# Mutations in a minibinder against a mycobacterial anti-sigma-factor antagonist

The target was an anti-sigma-factor antagonist from Mycobacteriaceae.

Target sequence: MNRYGNPVFDCNGARLRAQSRRLATVVTISGEVDMVNVDRVTKHARRYVLAATSVVLDLSGVLHMDDHGLALLRAFDEDCAETGQDWVLIPSDAVIDVLAGTRDAYPIAGSVPEALNYFADETQRRRTLLLPLLSKSA

Starting minibinder: NLANRPYTLLEAVMFIYKLGRRARGGDTRLSEEEKIILRAILRQFSGDLSDSRIEFARAILAAN

Backbone model:
């Protein structure tokens, strides 16, 4: 919140906040992401990627994005690939429109709860895999 | 127990995305388990997956 508990980064028409959850960090960006602000938004969002093991990039509140805004997504994909982190994108209609035929480059979910459920299932699955290695295999 | 677990579409997409990320790093090898899972994903989700994801999945299977 903007009252000192959950800082909000305001950047030329975009607002960004991050919330640590048990299984992932939810990075939420709302407003506009375009040529004016994408470099600053990306730099700030990237800090949260480096601090988390799994990330939900929630762009459902992005009401306008231009082609320059796609650099945010490319940077996220590249950073997560380098660190080995998993991430999921929650797009708005505006984001889908700009992505057009390239939306398949990224893992998209319909909602933050859907993405968090995926990460919860992955954590449980990793624990289950360890048990077969210790006791038996299929 | 690969034959008994229905995947969600997001799980299928993430499985393919991670293989793509590995392939971009130069590693196109699949374990026998990964081949079984990927074939099951294609069987179950071919109508819901994009052409590019299907093409990638088929290409990496053919290389293995």
């Amino acid at each position: 919140m903007n009252r000192y508990g959950n800082p909000v980064f305001d950047c030329n028409g975009a607002r960004l906040r991050a919330q640590s959850r048990r299984l992932a960090t939810v990075v939420t960006i709302s407003g506009e992401v375009d040529m004016v602000n994408v470099d600053r938004v990306t730099k700030h969002a990237r800090r949260y990627v480096l601090a988390a093991t799994s990330v939900v990039l929630d762009l459902s509140g992005v009401l306008h994005m231009d082609d320059h805004g796609l650099a945010l997504l490319r940077a996220f994909d590249e950073d997560c690939a380098e660190t080995g982190q998993d991430w999921v994108l929650i797009p708005s209609d505006a984001v889908i429109d700009v992505l057009a035929g390239t939306r398949d480059a990224y893992p998209i979910a319909g909602s933050v709860p859907e993405a968090l459920n995926y990460f919860a299932d992955e954590t449980q699955r990793r624990r289950t895999l360890l048990l077969p290695l210790l006791s038996k295999s299929a | 127990n690969l034959a008994n677990r229905p995947y969600t579409l997001l799980e299928a997409v993430m499985f393919i995305y991670k293989l793509g990320r590995r392939a971009r790093g130069g590693d196109t090898r699949l374990s026998e388990e990964e081949k079984i899972i990927l074939r099951a994903i294609l069987r179950q989700f071919s109508g819901d997956l994009s052409d590019s994801r299907i093409e990638f999945a088929r290409a990496i299977l053919a290389a293995n």

All structures and binding effects described here, however plausible, were computed rather than measured.

## Helix 1 and the contacts around target Asp104

In step 1, mutating binder glutamate 11 to glutamine and arginine 21 to glutamate greatly weakened predicted binding relative to the starting design, which remained the reference (the best design so far). On helix 1, Glu11 had rested against target Tyr118, near the like-charged Asp121. Arg21 had touched target Ala81, hydrogen-bonded to the Gln85 backbone and formed a salt bridge with Asp86. The variant could not be placed reliably, plausibly because Glu21 repelled Asp86, although the two mutations were not separated.

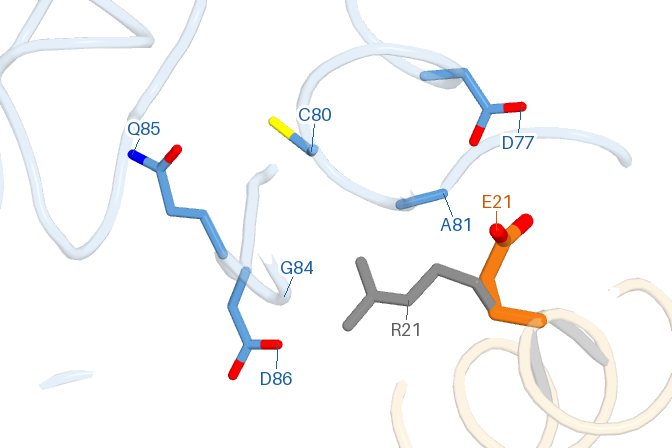
Arginine 21 to glutamate, overlaid on the reference pose, with the old side chain gray, the new one orange and target residues, including Ala81, Gln85 and Asp86, blue. Each close-up shows one of several predicted models, with close polar atoms joined by dashes; the text goes by what most predictions agree on, which may be fewer bonds.

In step 2, with binder arginine 24 changed to asparagine, predicted binding was about maintained. This helix 1 position lost its salt bridge to target Asp77, and binder Tyr17 stopped packing against target Trp87. The bridge appeared dispensable, but the mutation was not kept.

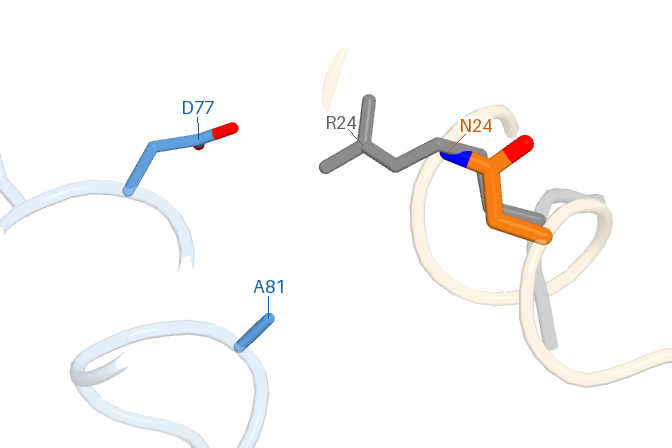
Arginine 24 to asparagine, with target Asp77 and Ala81.

In step 3, the mutations of binder arginine 21 to glutamate and serine 52 to alanine severely compromised computed affinity and were discarded. No dependable complex emerged. Alanine could not supply the hydrogen bond from Ser52, on helix 3, to target Asp104, but the charge reversal shared with step 1 was the likelier cause.

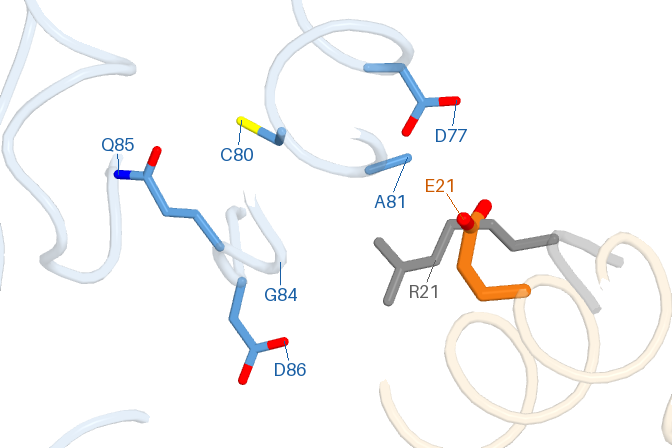
Arginine 21 to glutamate, with target Ala81, Gln85 and Asp86.

In step 4, changing binder leucine 10 to glutamate and arginine 24 to asparagine sharply weakened modelled binding, and the reference stood. Leu10, on helix 1, had nestled against target Glu114 and Tyr118, whereas the variant's placement was uncertain. Since Asn24 alone had been tolerated, suspicion fell on the charge introduced at this packing position.

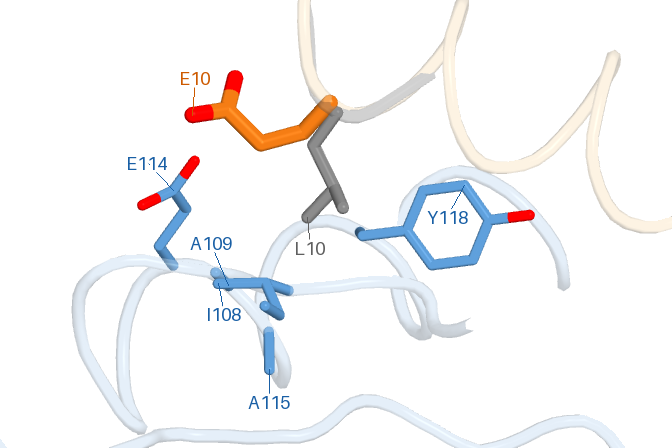
Leucine 10 to glutamate, overlaid on the reference pose, with target Glu114 and Tyr118.

In step 5, with binder arginine 53 mutated to alanine, binding was predicted to be roughly maintained. From helix 3, Arg53 had hydrogen-bonded to the backbones of target Asp104 and Tyr106, while also packing and forming a salt bridge with Asp104. Ala53 only grazed Asp104, and the binder shifted. The contacts did not explain why this loss cost so little, and the reference was retained.

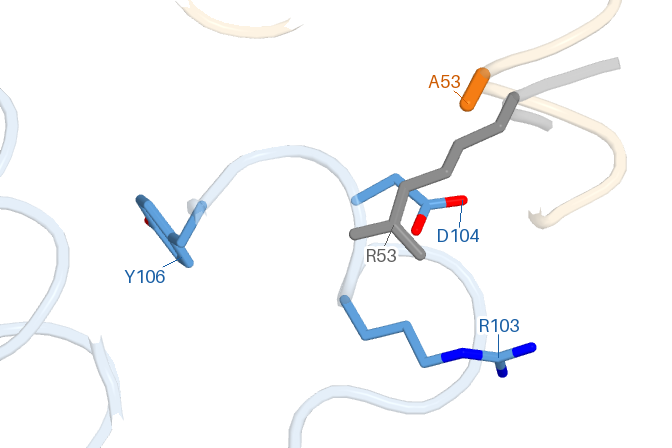
Arginine 53 to alanine, with target Arg103, Asp104 and Tyr106.

## The target surface around Tyr118, Pro107 and Asp86

In step 6, the binder's leucine 10 to arginine mutation severely compromised predicted affinity and was dropped. Arginine might in principle have paired with target Glu114, but no credible bound arrangement was found. The surface formed by Glu114 and Tyr118 seemed to need nonpolar packing here more than a complementary charge.

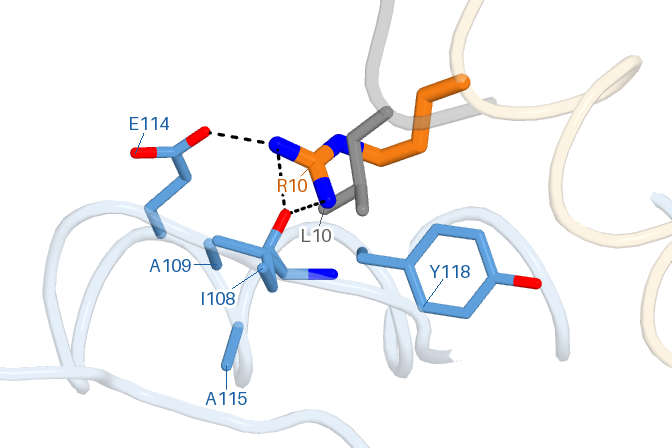
Leucine 10 to arginine, with target Ala109, Glu114 and Tyr118.

In step 7, mutating binder leucine 10 to alanine and serine 52 to lysine greatly weakened computed binding, so neither was kept. The complex was poorly defined. Alanine was probably too short to replace leucine against target Tyr118, though a bulky lysine in place of the serine bonded to target Asp104 could also have contributed.

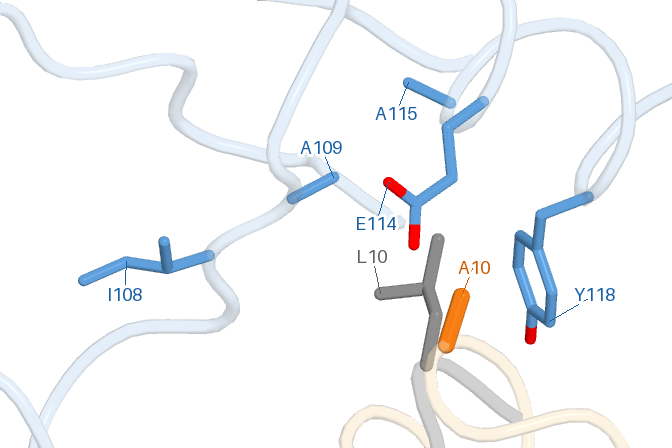
Leucine 10 to alanine, with target Glu114, Ala115 and Tyr118.

In step 8, with binder valine 13 changed to isoleucine, modelled binding was essentially maintained. Either side chain reached from helix 1 to target Pro107, although the pose shifted. The extra carbon apparently added little to this nonpolar contact, and valine stayed in the reference.

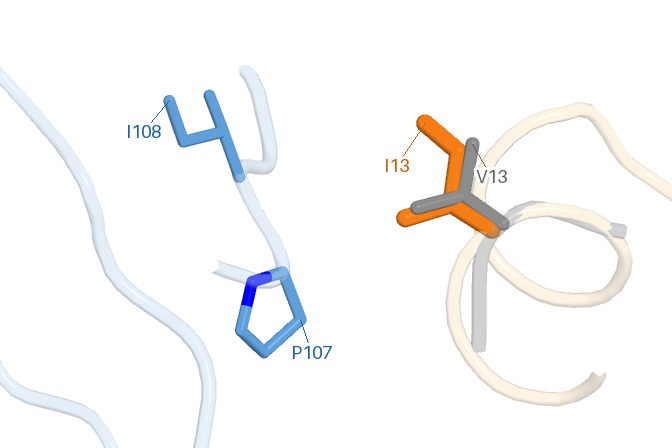
Valine 13 to isoleucine, with target Pro107 and Ile108.

In step 9, the mutations of binder lysine 18 to glutamate and arginine 53 to tyrosine heavily compromised predicted affinity and were rejected. Lys18, on helix 1, had lain against target Asp86 in a salt bridge, and the variant had no reliable placement. Repulsion between Glu18 and Asp86 was a reasonable explanation, but tolerance of alanine at position 53 did not establish that tyrosine would fit there.

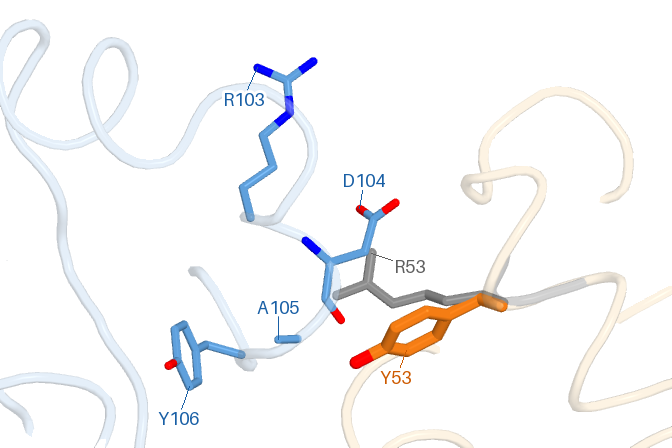
Arginine 53 to tyrosine, overlaid on the reference pose, with target Asp104 and Tyr106.

In step 10, changing binder leucine 10 to glutamate alone greatly weakened predicted binding, leaving the reference unchanged. The binding mode was again unresolved, and this mutation was enough to account for step 4. A carboxylate is costly to shield from water against target Tyr118, and it may also have been repelled by target Glu114.

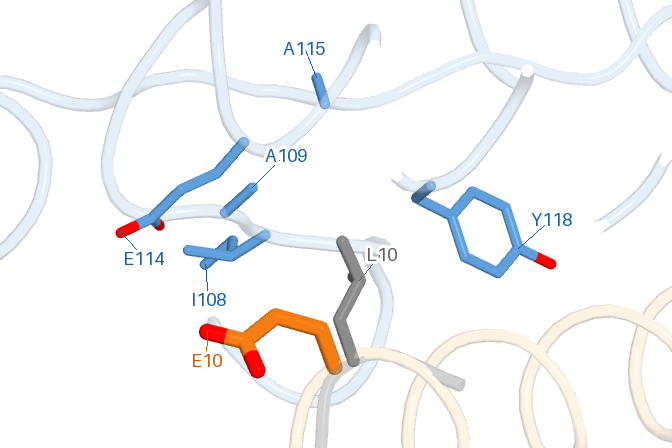
Leucine 10 to glutamate, with target Ala109, Glu114 and Tyr118.

In step 11, with binder leucine 10 mutated to glutamate and serine 50 to threonine, computed binding was strongly reduced, and both were discarded. Ser50, in a loop, had hydrogen-bonded to target Asp104. Threonine retains a hydroxyl, but no trustworthy complex was obtained, and Glu10 probably masked any effect it had.

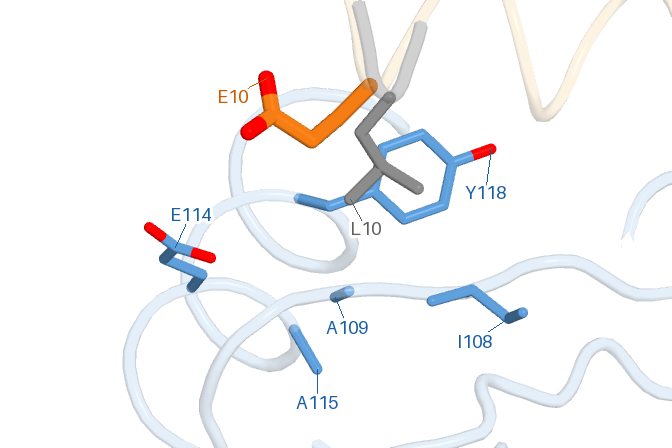
Leucine 10 to glutamate, with target Glu114, Ala115 and Tyr118.

## The binder's termini and the patch around target Trp87

In step 12, the binder's alanine 63 to leucine mutation boosted predicted affinity, and this variant became the reference. Neither residue, near the end of helix 3, made a lasting target contact. The pose shifted, however, and binder Arg5 gained packing with target Thr123 and a backbone hydrogen bond to Arg127, despite nearing that residue's positive charge. The benefit was presumably indirect.

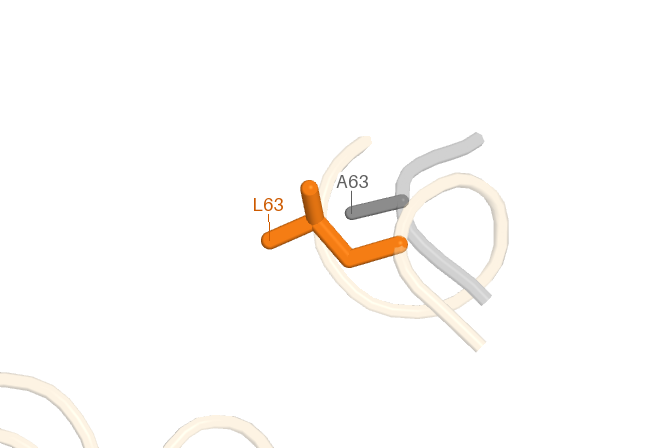
Alanine 63 to leucine, with no target residue near enough to show.

In step 13, mutating binder arginine 21 to tyrosine and arginine 53 to methionine sharply weakened modelled binding against the new reference, and neither was adopted. The variant could not be positioned with confidence, and its neutral side chains could not form the salt bridges to target Asp86 and Asp104. Given step 5, losing Arg21 seemed the greater cost, although that was not isolated.

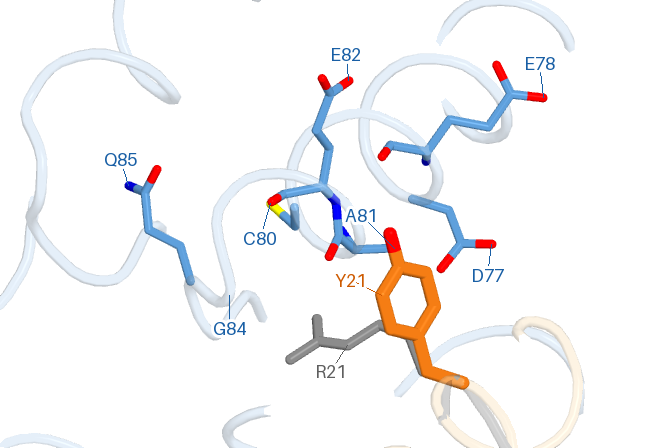
Arginine 21 to tyrosine, overlaid on the reference pose, with target Asp77, Ala81 and Gln85.

In step 14, with binder tyrosine 17 changed to glutamate and glutamate 33 to proline, predicted binding was greatly reduced, and the reference stood. Tyr17, on helix 1, had hydrogen-bonded to target Asp77 and Trp87 and leaned on Pro107, while Glu33 had no persistent target partner. No convincing pose remained. Glu17 removed an aromatic ring and may have repelled Asp77, but proline could also have disturbed helix 2.

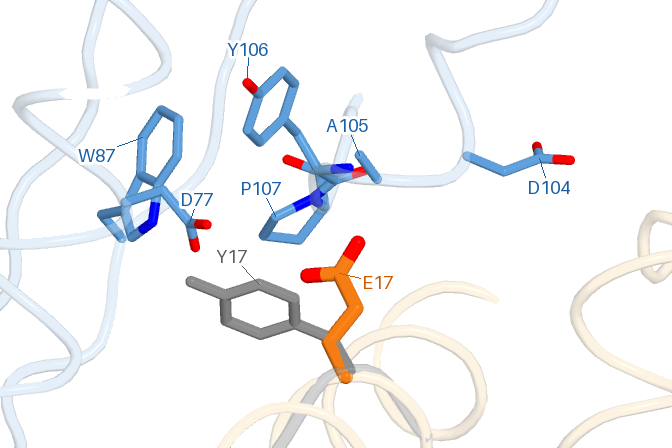
Tyrosine 17 to glutamate, overlaid on the reference pose, with target Asp77, Trp87 and Pro107.

In step 15, the mutations of binder asparagine 1 to histidine and leucine 2 to threonine compromised computed affinity and were not kept. Position 1 engaged the target steadily in neither design, but Leu2 had packed against target Glu122 and Thr123, which Thr2 did not. The binder moved, and Arg5 lost the contacts gained in step 12, suggesting that leucine had helped hold this terminal loop on the target.

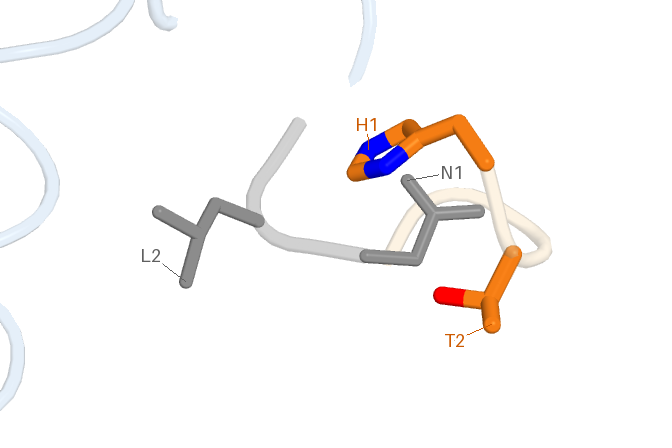
Asparagine 1 to histidine and leucine 2 to threonine, with the old binder overlaid on the new pose and no target residue near enough to show.

## The flanks of helix 1

In step 16, changing binder glycine 20 to methionine and phenylalanine 45 to arginine improved predicted binding, and both entered the reference. Met20 only brushed target Asp104, and position 45, on helix 2, had no stable target contact before or after. As the pose shifted, binder Arg5 lost its salt bridge to target Asp121, its packing with Thr123 and its hydrogen bond to Arg127, and approached the like-charged Arg125. These contacts did not explain the gain, though replacing a flexible glycine may have steadied helix 1.

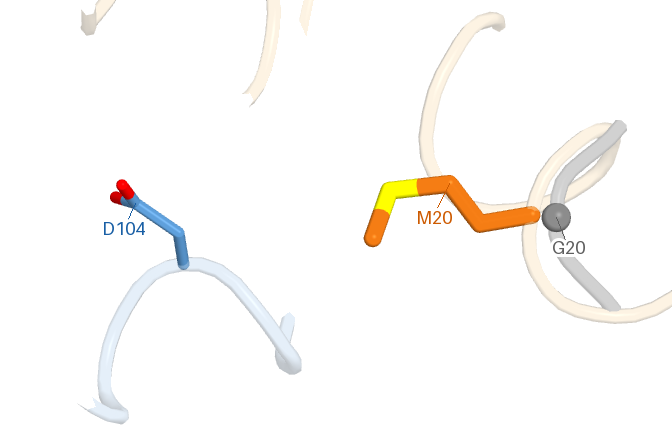
Glycine 20 to methionine, with target Asp104.

In step 17, with binder leucine 9 mutated to arginine and phenylalanine 15 to threonine, modelled binding was enhanced, and both were carried forward. Leu9 had made no consistent target contact, whereas Arg9 hydrogen-bonded to the backbone of target Ile108 and formed a salt bridge with Glu114. Position 15 stayed out of steady contact. Elsewhere, binder Arg5 gained packing against target Arg125, binder Glu11 no longer lay near target Asp121, and binder Lys18 neared the like-charged target Arg126. The new polar contacts of Arg9 offered a plausible explanation, but the two mutations were not tested apart.

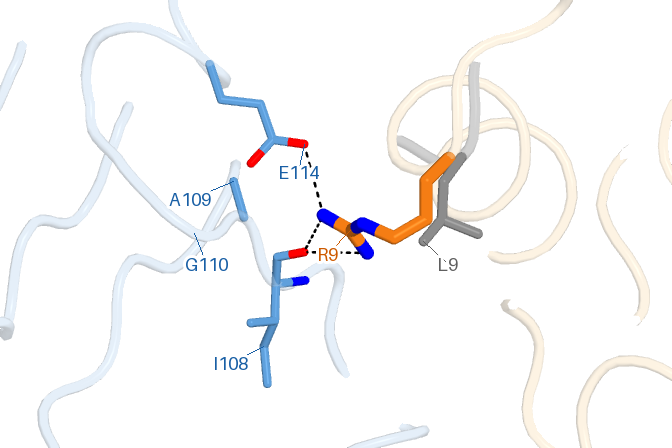
Leucine 9 to arginine, with target Ile108, Ala109, Gly110 and Glu114.

## The whole interface

The step 17 design was the best overall, with predicted binding far better than at the start. It carried leucine 9 to arginine, phenylalanine 15 to threonine, glycine 20 to methionine, phenylalanine 45 to arginine and alanine 63 to leucine.

Final minibinder: NLANRPYTRLEAVMTIYKLMRRARGGDTRLSEEEKIILRAILRQRSGDLSDSRIEFARAILALN

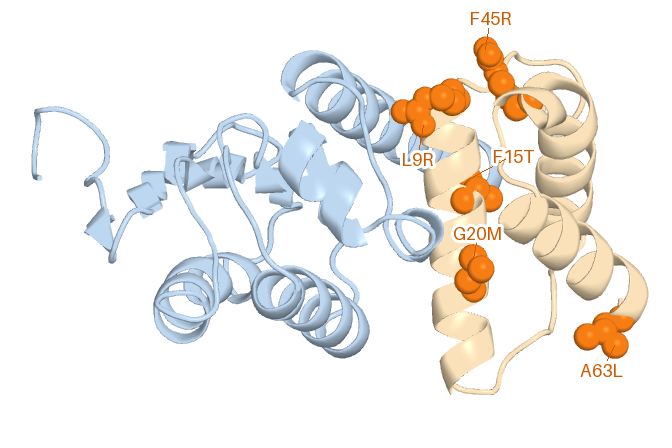
The final complex, with the target pale blue, the binder pale orange and side chains that differ from the start as orange spheres.

The predictions favored a binder helix that laid nonpolar side chains, Leu10, Val13 and the unmutated Met14, across target Pro107 and Tyr118. The clearest preference was for leucine over either charge at position 10, while position 13 accepted valine or isoleucine. Around this strip, they favored binder Tyr17 hydrogen-bonding to target Asp77 and Trp87, positive Lys18 and Arg21 facing target Asp86, and Arg9 reaching target Glu114, all on the evidence of paired mutations.

Binder Arg24 and Arg53 could each give up a salt bridge at little predicted cost, and Leu63 was favored without any steady target contact. The predictions argued against a charge at binder position 10 and, less directly, against a small residue there, acidic residues at 17, 18 or 21, tyrosine at 21, and the loss of nonpolar Leu2.